# A minibinder for a TnsA endonuclease domain

A tyrosine ring stands out from a strand of our target, the TnsA endonuclease N-terminal domain-containing protein from Thalassospira, with a leucine and several arginines nearby. Facing it is a helical minibinder of 94 residues. Every structure and binding effect here is computed; nothing has been measured.

Target sequence: MEHPVRRVVTRSKGRVVGYYYSSKARKLIPWESQLERDCYKLLDLLPNVDRFFAQPCIAITDDVSGQRKYYPDILVKMTEGLKVIEVKPLDELHKQENRLKFSRVKKWAYDRGYEFEVWTERHVRREPLKSNIEMLHSYRLVGAVQSKLDVLCRLFSQRRDISLGEVCDAIGCSGDLTSALPYVAEGMLIIDFDLPISLNSLAELNFEEFEL

Starting binder: RRRPRRLSAAERREILRDAKAALAEHRRRRDDPNDDQLDDLLEMALAILAAVRRNGASREDFEEAVELFQEVLREAGGATARRYYPTVDDLERF

Each variant carries replacements in the binder and is compared with the template, the best design so far.

## The helices facing the strands

Problem: With A to G at position 47, does the binder hold more tightly or more loosely than the template?

Solution: More loosely, the prediction says. In helix 2, A47 rests against the target's Y21. Glycine only grazes that ring and the target's L141, and the pose shifts. Losing the methyl group probably costs both packing and helix stability.

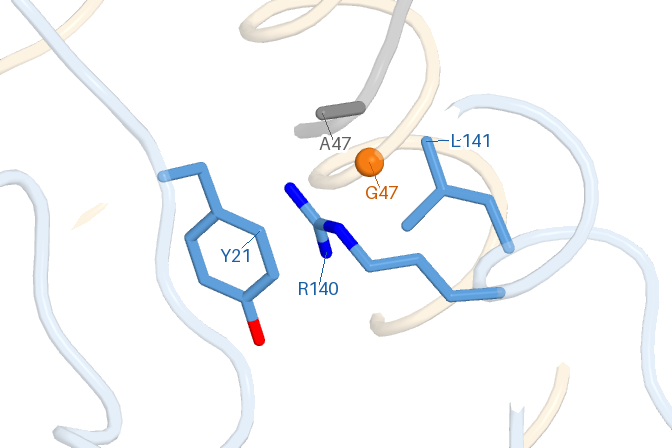
A to G at position 47 near target Y21 and L141, with the old side chain gray, the new one orange and target residues blue. Throughout, dashed lines are the polar contacts of just the one model drawn; the text follows the consensus of the predictions, so the two can differ.

Problem: What do R to E at position 5, I to Y at 15, D to N at 40 and A to L at 47 do to the strength of the complex?

Solution: They weaken it greatly in the model, leaving no reliable pose. Binder I15 and A47 both lie against target Y21, so larger residues may crowd it, while asparagine cannot keep D40's salt bridge to target R37. Even removing R5's positive charge near target R26 and R51 does not compensate.

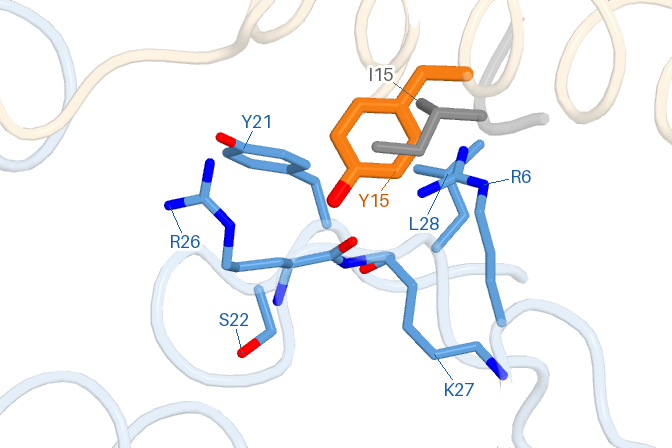
I to Y at position 15, with target Y21, K27 and L28.

Problem: Is M to F at position 44 an upgrade?

Solution: No, it is a large predicted downgrade, with no dependable placement. Binder M44, in helix 2, nestles against target Y19 and L28. A flexible methionine can presumably follow a surface that a rigid ring cannot.

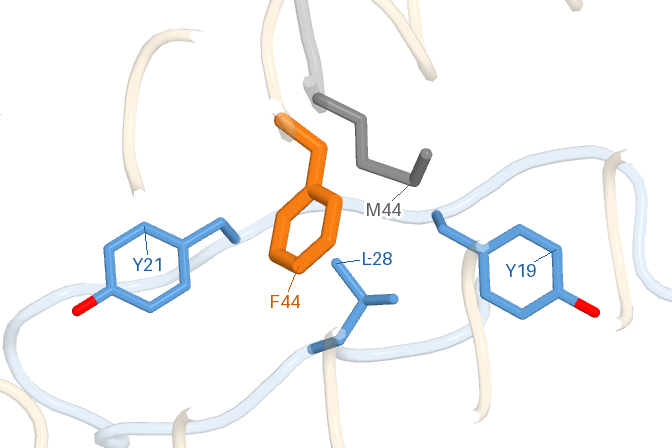
M to F at position 44, overlaid on the earlier pose, with target Y19, Y21 and L28.

Problem: What would you expect from E to N at position 11, D to S at 18, D to E at 40 and R to K at 54?

Solution: Expect much weaker binding; the pose becomes uncertain. The binder's D40 and R54 form salt bridges with target R37 and E186. Their replacements keep the charges but alter the reach. Helix 1 also changes, at E11 near target R26 and at D18 against target L28, so the cause is unresolved.

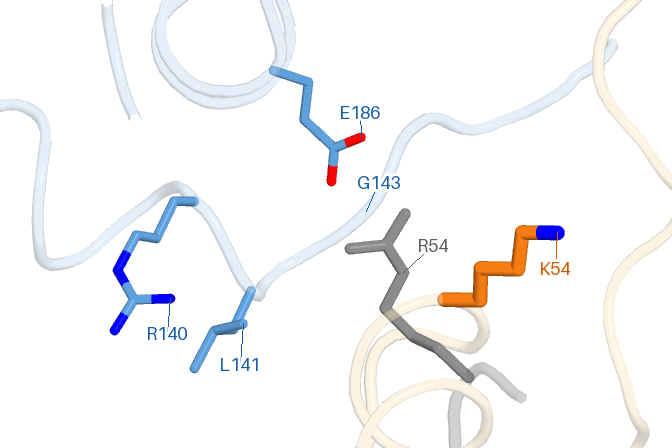
R to K at position 54, with target R140, L141 and E186.

Problem: Would A to W at position 51 help or hurt?

Solution: It is predicted to hurt badly, and no convincing complex emerges. Binder A51 sits against target Y21 one helical turn beyond A47, where there is probably no room for an indole.

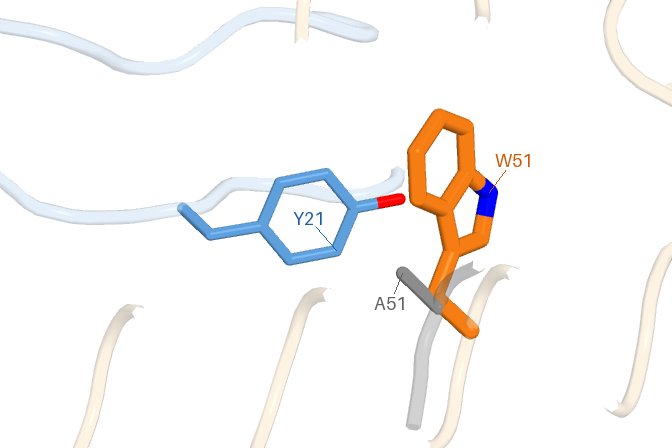
A to W at position 51, with target Y21.

Problem: With E to L at position 11, I to L at 15, D to N at 18 and R to L at 54, does the binder become less sticky?

Solution: Yes, far less by prediction, with no trustworthy pose. Leucine cannot reproduce binder R54's pairing with target E186, and helix 1 loses acidic groups near a basic stretch of the target while changing shape against its Y21. Any of these could contribute.

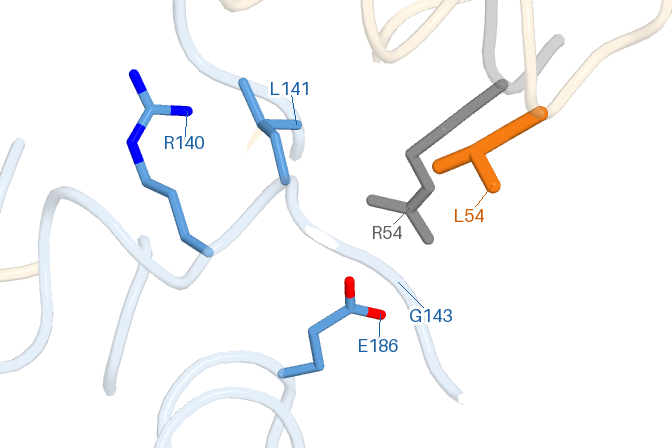
R to L at position 54, overlaid on the earlier pose, with target L141 and E186.

Problem: Does I to V at position 48 make binding tighter or looser?

Solution: Tighter, as modelled, and this variant becomes the template. Both side chains only brush target L28, but binder D40 now leans on target W31. The smaller residue may let helix 2 settle, though its own contacts do not explain the gain.

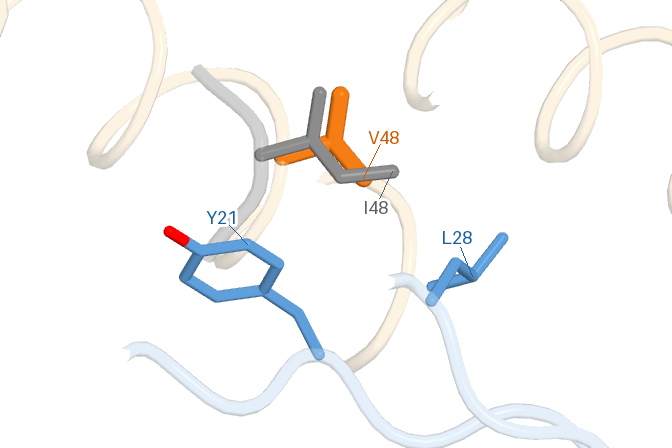
I to V at position 48, with target Y21 and L28.

## The N-terminal loop and the rim

Problem: What does R to G at position 1 do to the complex?

Solution: Nothing notable to its predicted strength, so the template stays. Binder R1 merely skims target E209 and E211, and glycine still skims E211. This terminal charge seems dispensable.

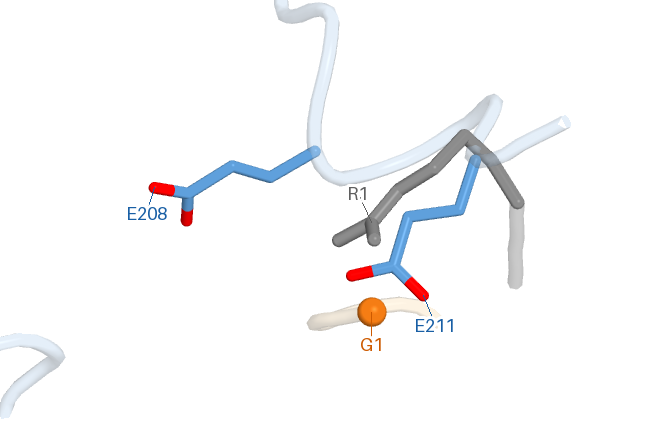
R to G at position 1, with the old binder overlaid on the new pose, near target E208 and E211.

Problem: Is D to E at position 36 an upgrade?

Solution: No, it is a sideways move in the model and is not kept. Binder D36, in helix 2, has no lasting partner, whereas the longer glutamate hydrogen-bonds to target Q34. Binder E43 meanwhile loses its hydrogen bond to target H137, perhaps cancelling the benefit.

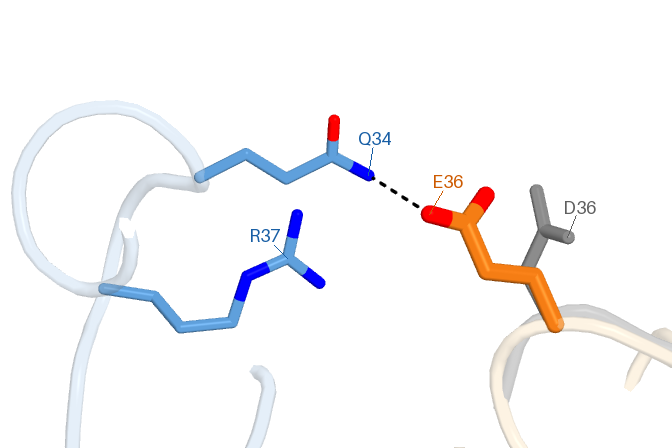
D to E at position 36, with target Q34 and R37.

Problem: What would you expect from R to L at position 3?

Solution: Expect roughly unchanged binding, and the template stands. Binder R3 hardly reaches target E209, and leucine finds no regular partner, so there is apparently little to lose.

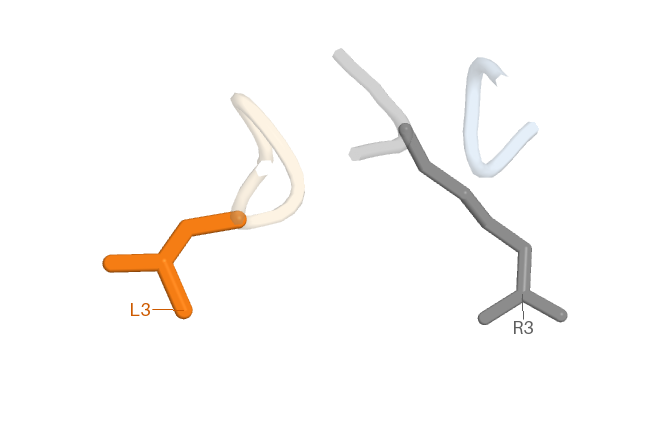
R to L at position 3, with the old binder overlaid on the new pose and no target residue close enough to draw.

Problem: Would R to I at position 2, R to L at 6, A to L at 22 and R to A at 54 help or hurt?

Solution: They hurt greatly in the prediction, which finds no secure pose. The binder's R2 is peripheral, and R6 bonds to target R26 through its backbone. Likelier causes are leucine crowding target Y19, where A22 fits, and alanine giving up R54's contacts with target L141 and E186.

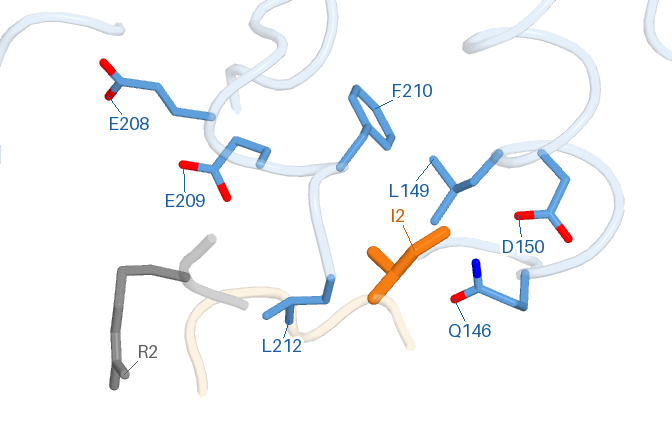
R to I at position 2, overlaid on the earlier pose, with target E208, E209 and F210.

Problem: With R to Y at position 5, A to I at 19, A to M at 50 and R to W at 54, does the binder become less sticky?

Solution: Yes, it is computed to be less sticky, and the pose moves. Binder Y5 finds new packing, including target R26 and L141. But positions 50 and 54 leave L141, with M50 on target S138 and Y139 and W54 on target V142 and S179. The salt bridge to target E186 goes, and binder I19 has no steady partner. New contacts apparently do not repay those lost.

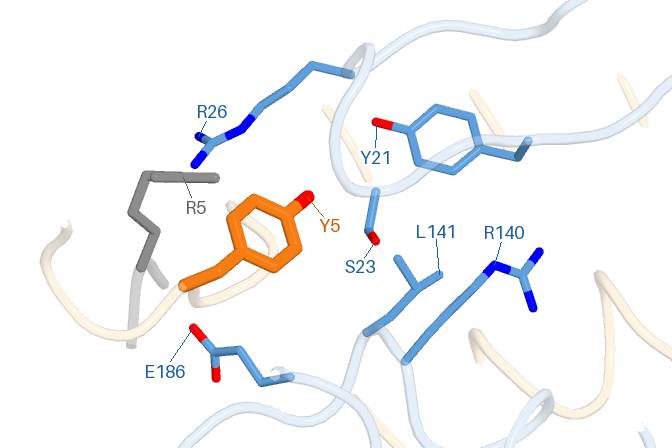
R to Y at position 5, with the old binder overlaid on the new pose, near target S23, R26, L141 and E186.

## Helices 2 and 4

Problem: Do D to E at position 36, E to D at 43, V to F at 88 and D to A at 90 make binding tighter or looser?

Solution: Tighter, the model says, and all four enter the template. Binder E36 forms a salt bridge with target R37. Binder D43 keeps the hydrogen bond to target H137, lies against its ring and pairs with target R140. Positions 88 and 90, in helix 4, make no persistent contact before or after. Acids suit this basic patch, but E36 alone was neutral and no replacement can claim the credit.

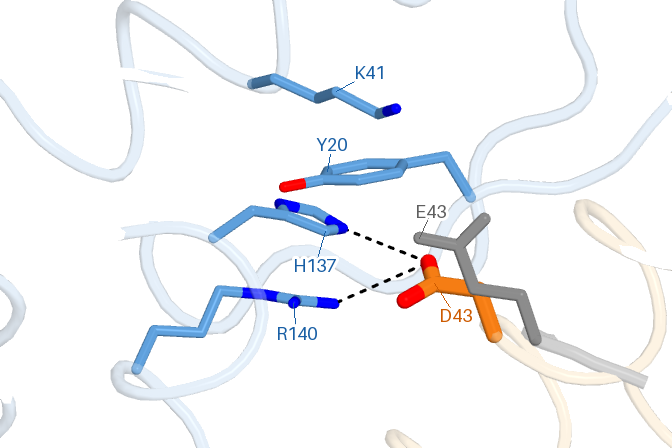
E to D at position 43, with target H137 and R140.

Problem: What does L to I at position 91 do to the complex?

Solution: It strengthens the predicted complex and is carried forward. Either residue only grazes target L141 from helix 4, while binder E25 gains packing on target Y19. The effect may be indirect, since the local contacts do not account for it.

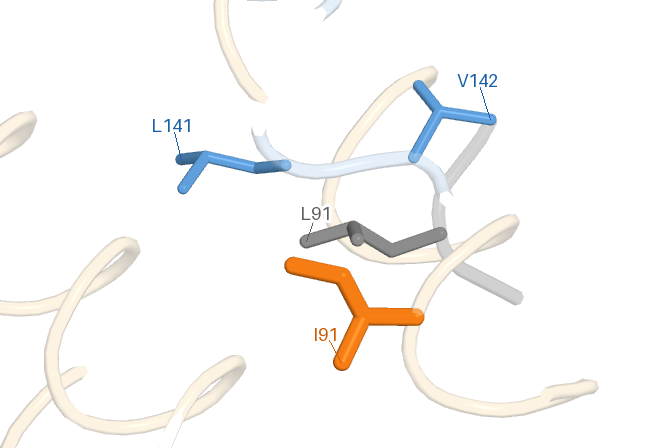
L to I at position 91, with target L141 and V142.

Problem: Is Q to H at position 37 an upgrade?

Solution: No, it is a predicted downgrade, and the template stays. Binder Q37 has no steady partner, and histidine just brushes target V17. Elsewhere, binder E25, R54 and F94 lose contacts with target Y19, the R140 backbone and G143, respectively. The ring may disturb how the helices sit.

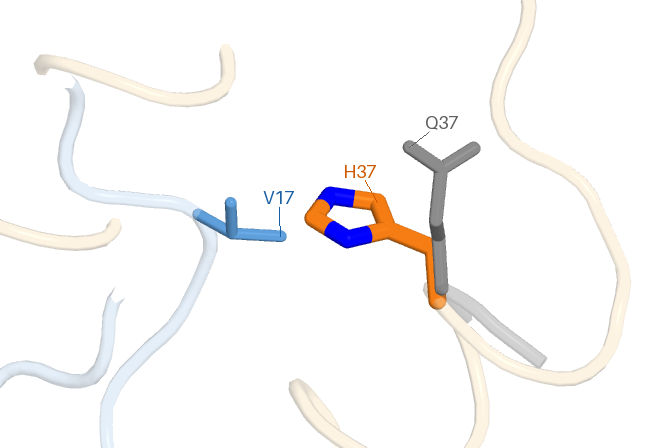
Q to H at position 37, with target V17.

## The loop and helix 1

Problem: What would you expect from L to D at position 7?

Solution: Expect weaker binding. The binder's loop residue L7 lies along target R26, which aspartate scarcely touches despite its opposite charge. Binder R5's backbone hydrogen bond and E11's salt bridge to that arginine also vanish. Nonpolar packing seems to hold the loop in place.

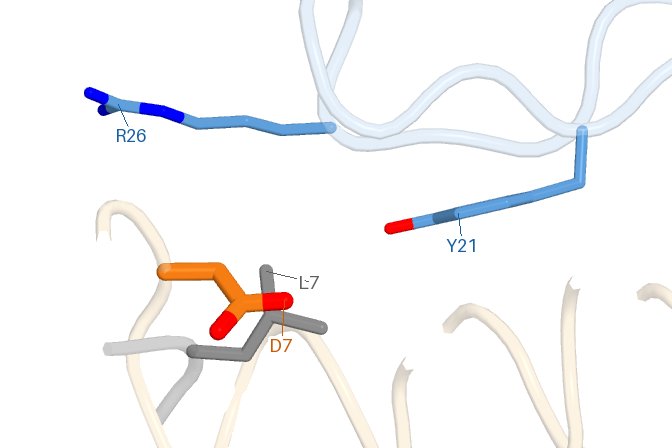
L to D at position 7, with target Y21 and R26.

Problem: Would R to E at position 3, I to R at 15, A to R at 19 and A to N at 22 help or hurt?

Solution: They are predicted to hurt greatly, and the pose shifts. Binder I15's packing on target Y21 and K27 gives way to an arginine beside the like-charged target R26. Binder R19 hydrogen-bonds to target Y21, position 22 moves from target Y19 to L28, and binder E3 has no stable partner. The loop's backbone bonds to R26 are lost, plausibly because helix 1 is displaced.

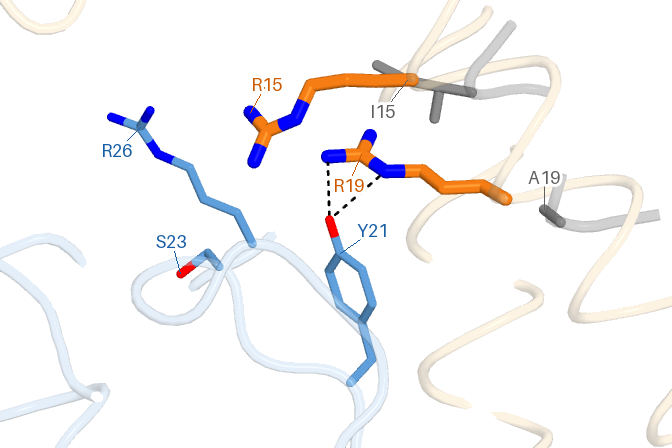
I to R at position 15 and A to R at 19, with the old binder overlaid on the new pose, near target Y21, S23 and R26.

## What the target wants

The best design carries E36, D43, V48, F88, A90 and I91. It has a confidently modelled interface and is predicted to bind far better than the start.

Final binder: RRRPRRLSAAERREILRDAKAALAEHRRRRDDPNDEQLDDLLDMALAVLAAVRRNGASREDFEEAVELFQEVLREAGGATARRYYPTFDAIERF

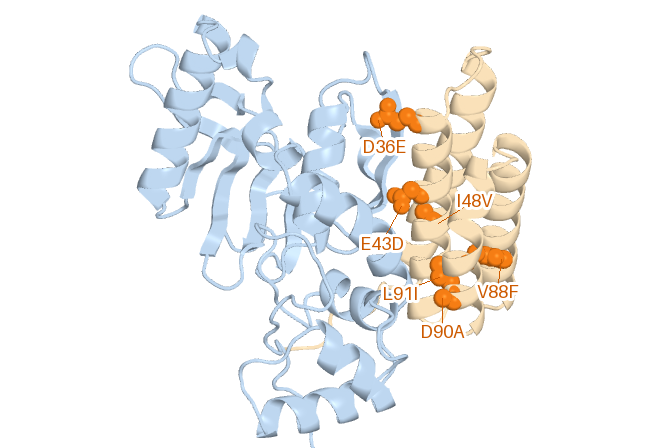
The final complex, with the target pale blue, the binder pale orange and side chains that differ from the start as orange spheres.

The predictions favor a close nonpolar fit over the target's Y19, Y21 and L28: alanines at binder positions 47 and 51, flexible M44 and compact V48. Binder I15 and A22 complete this face, though they were only replaced in combinations. Beside target R26, the predictions favor leucine at 7, supported by the loop's backbone hydrogen bonds and binder E11.

Around this core, the best model places acids at binder positions 36 and 40 toward target R37, and at 43 toward target H137 and R140. Binder L46, A50 and R54 cover target L141, with R54 also pairing with target E186. Isoleucine is favored at 91 and glutamine over histidine at 37, while positions 1 and 3 appear tolerant.

The predictions argue against large rings at 44 or 51, glycine at 47 and aspartate at 7. Every variant replacing I15 or R54 also fares worse, so both are best kept, although neither was tested alone.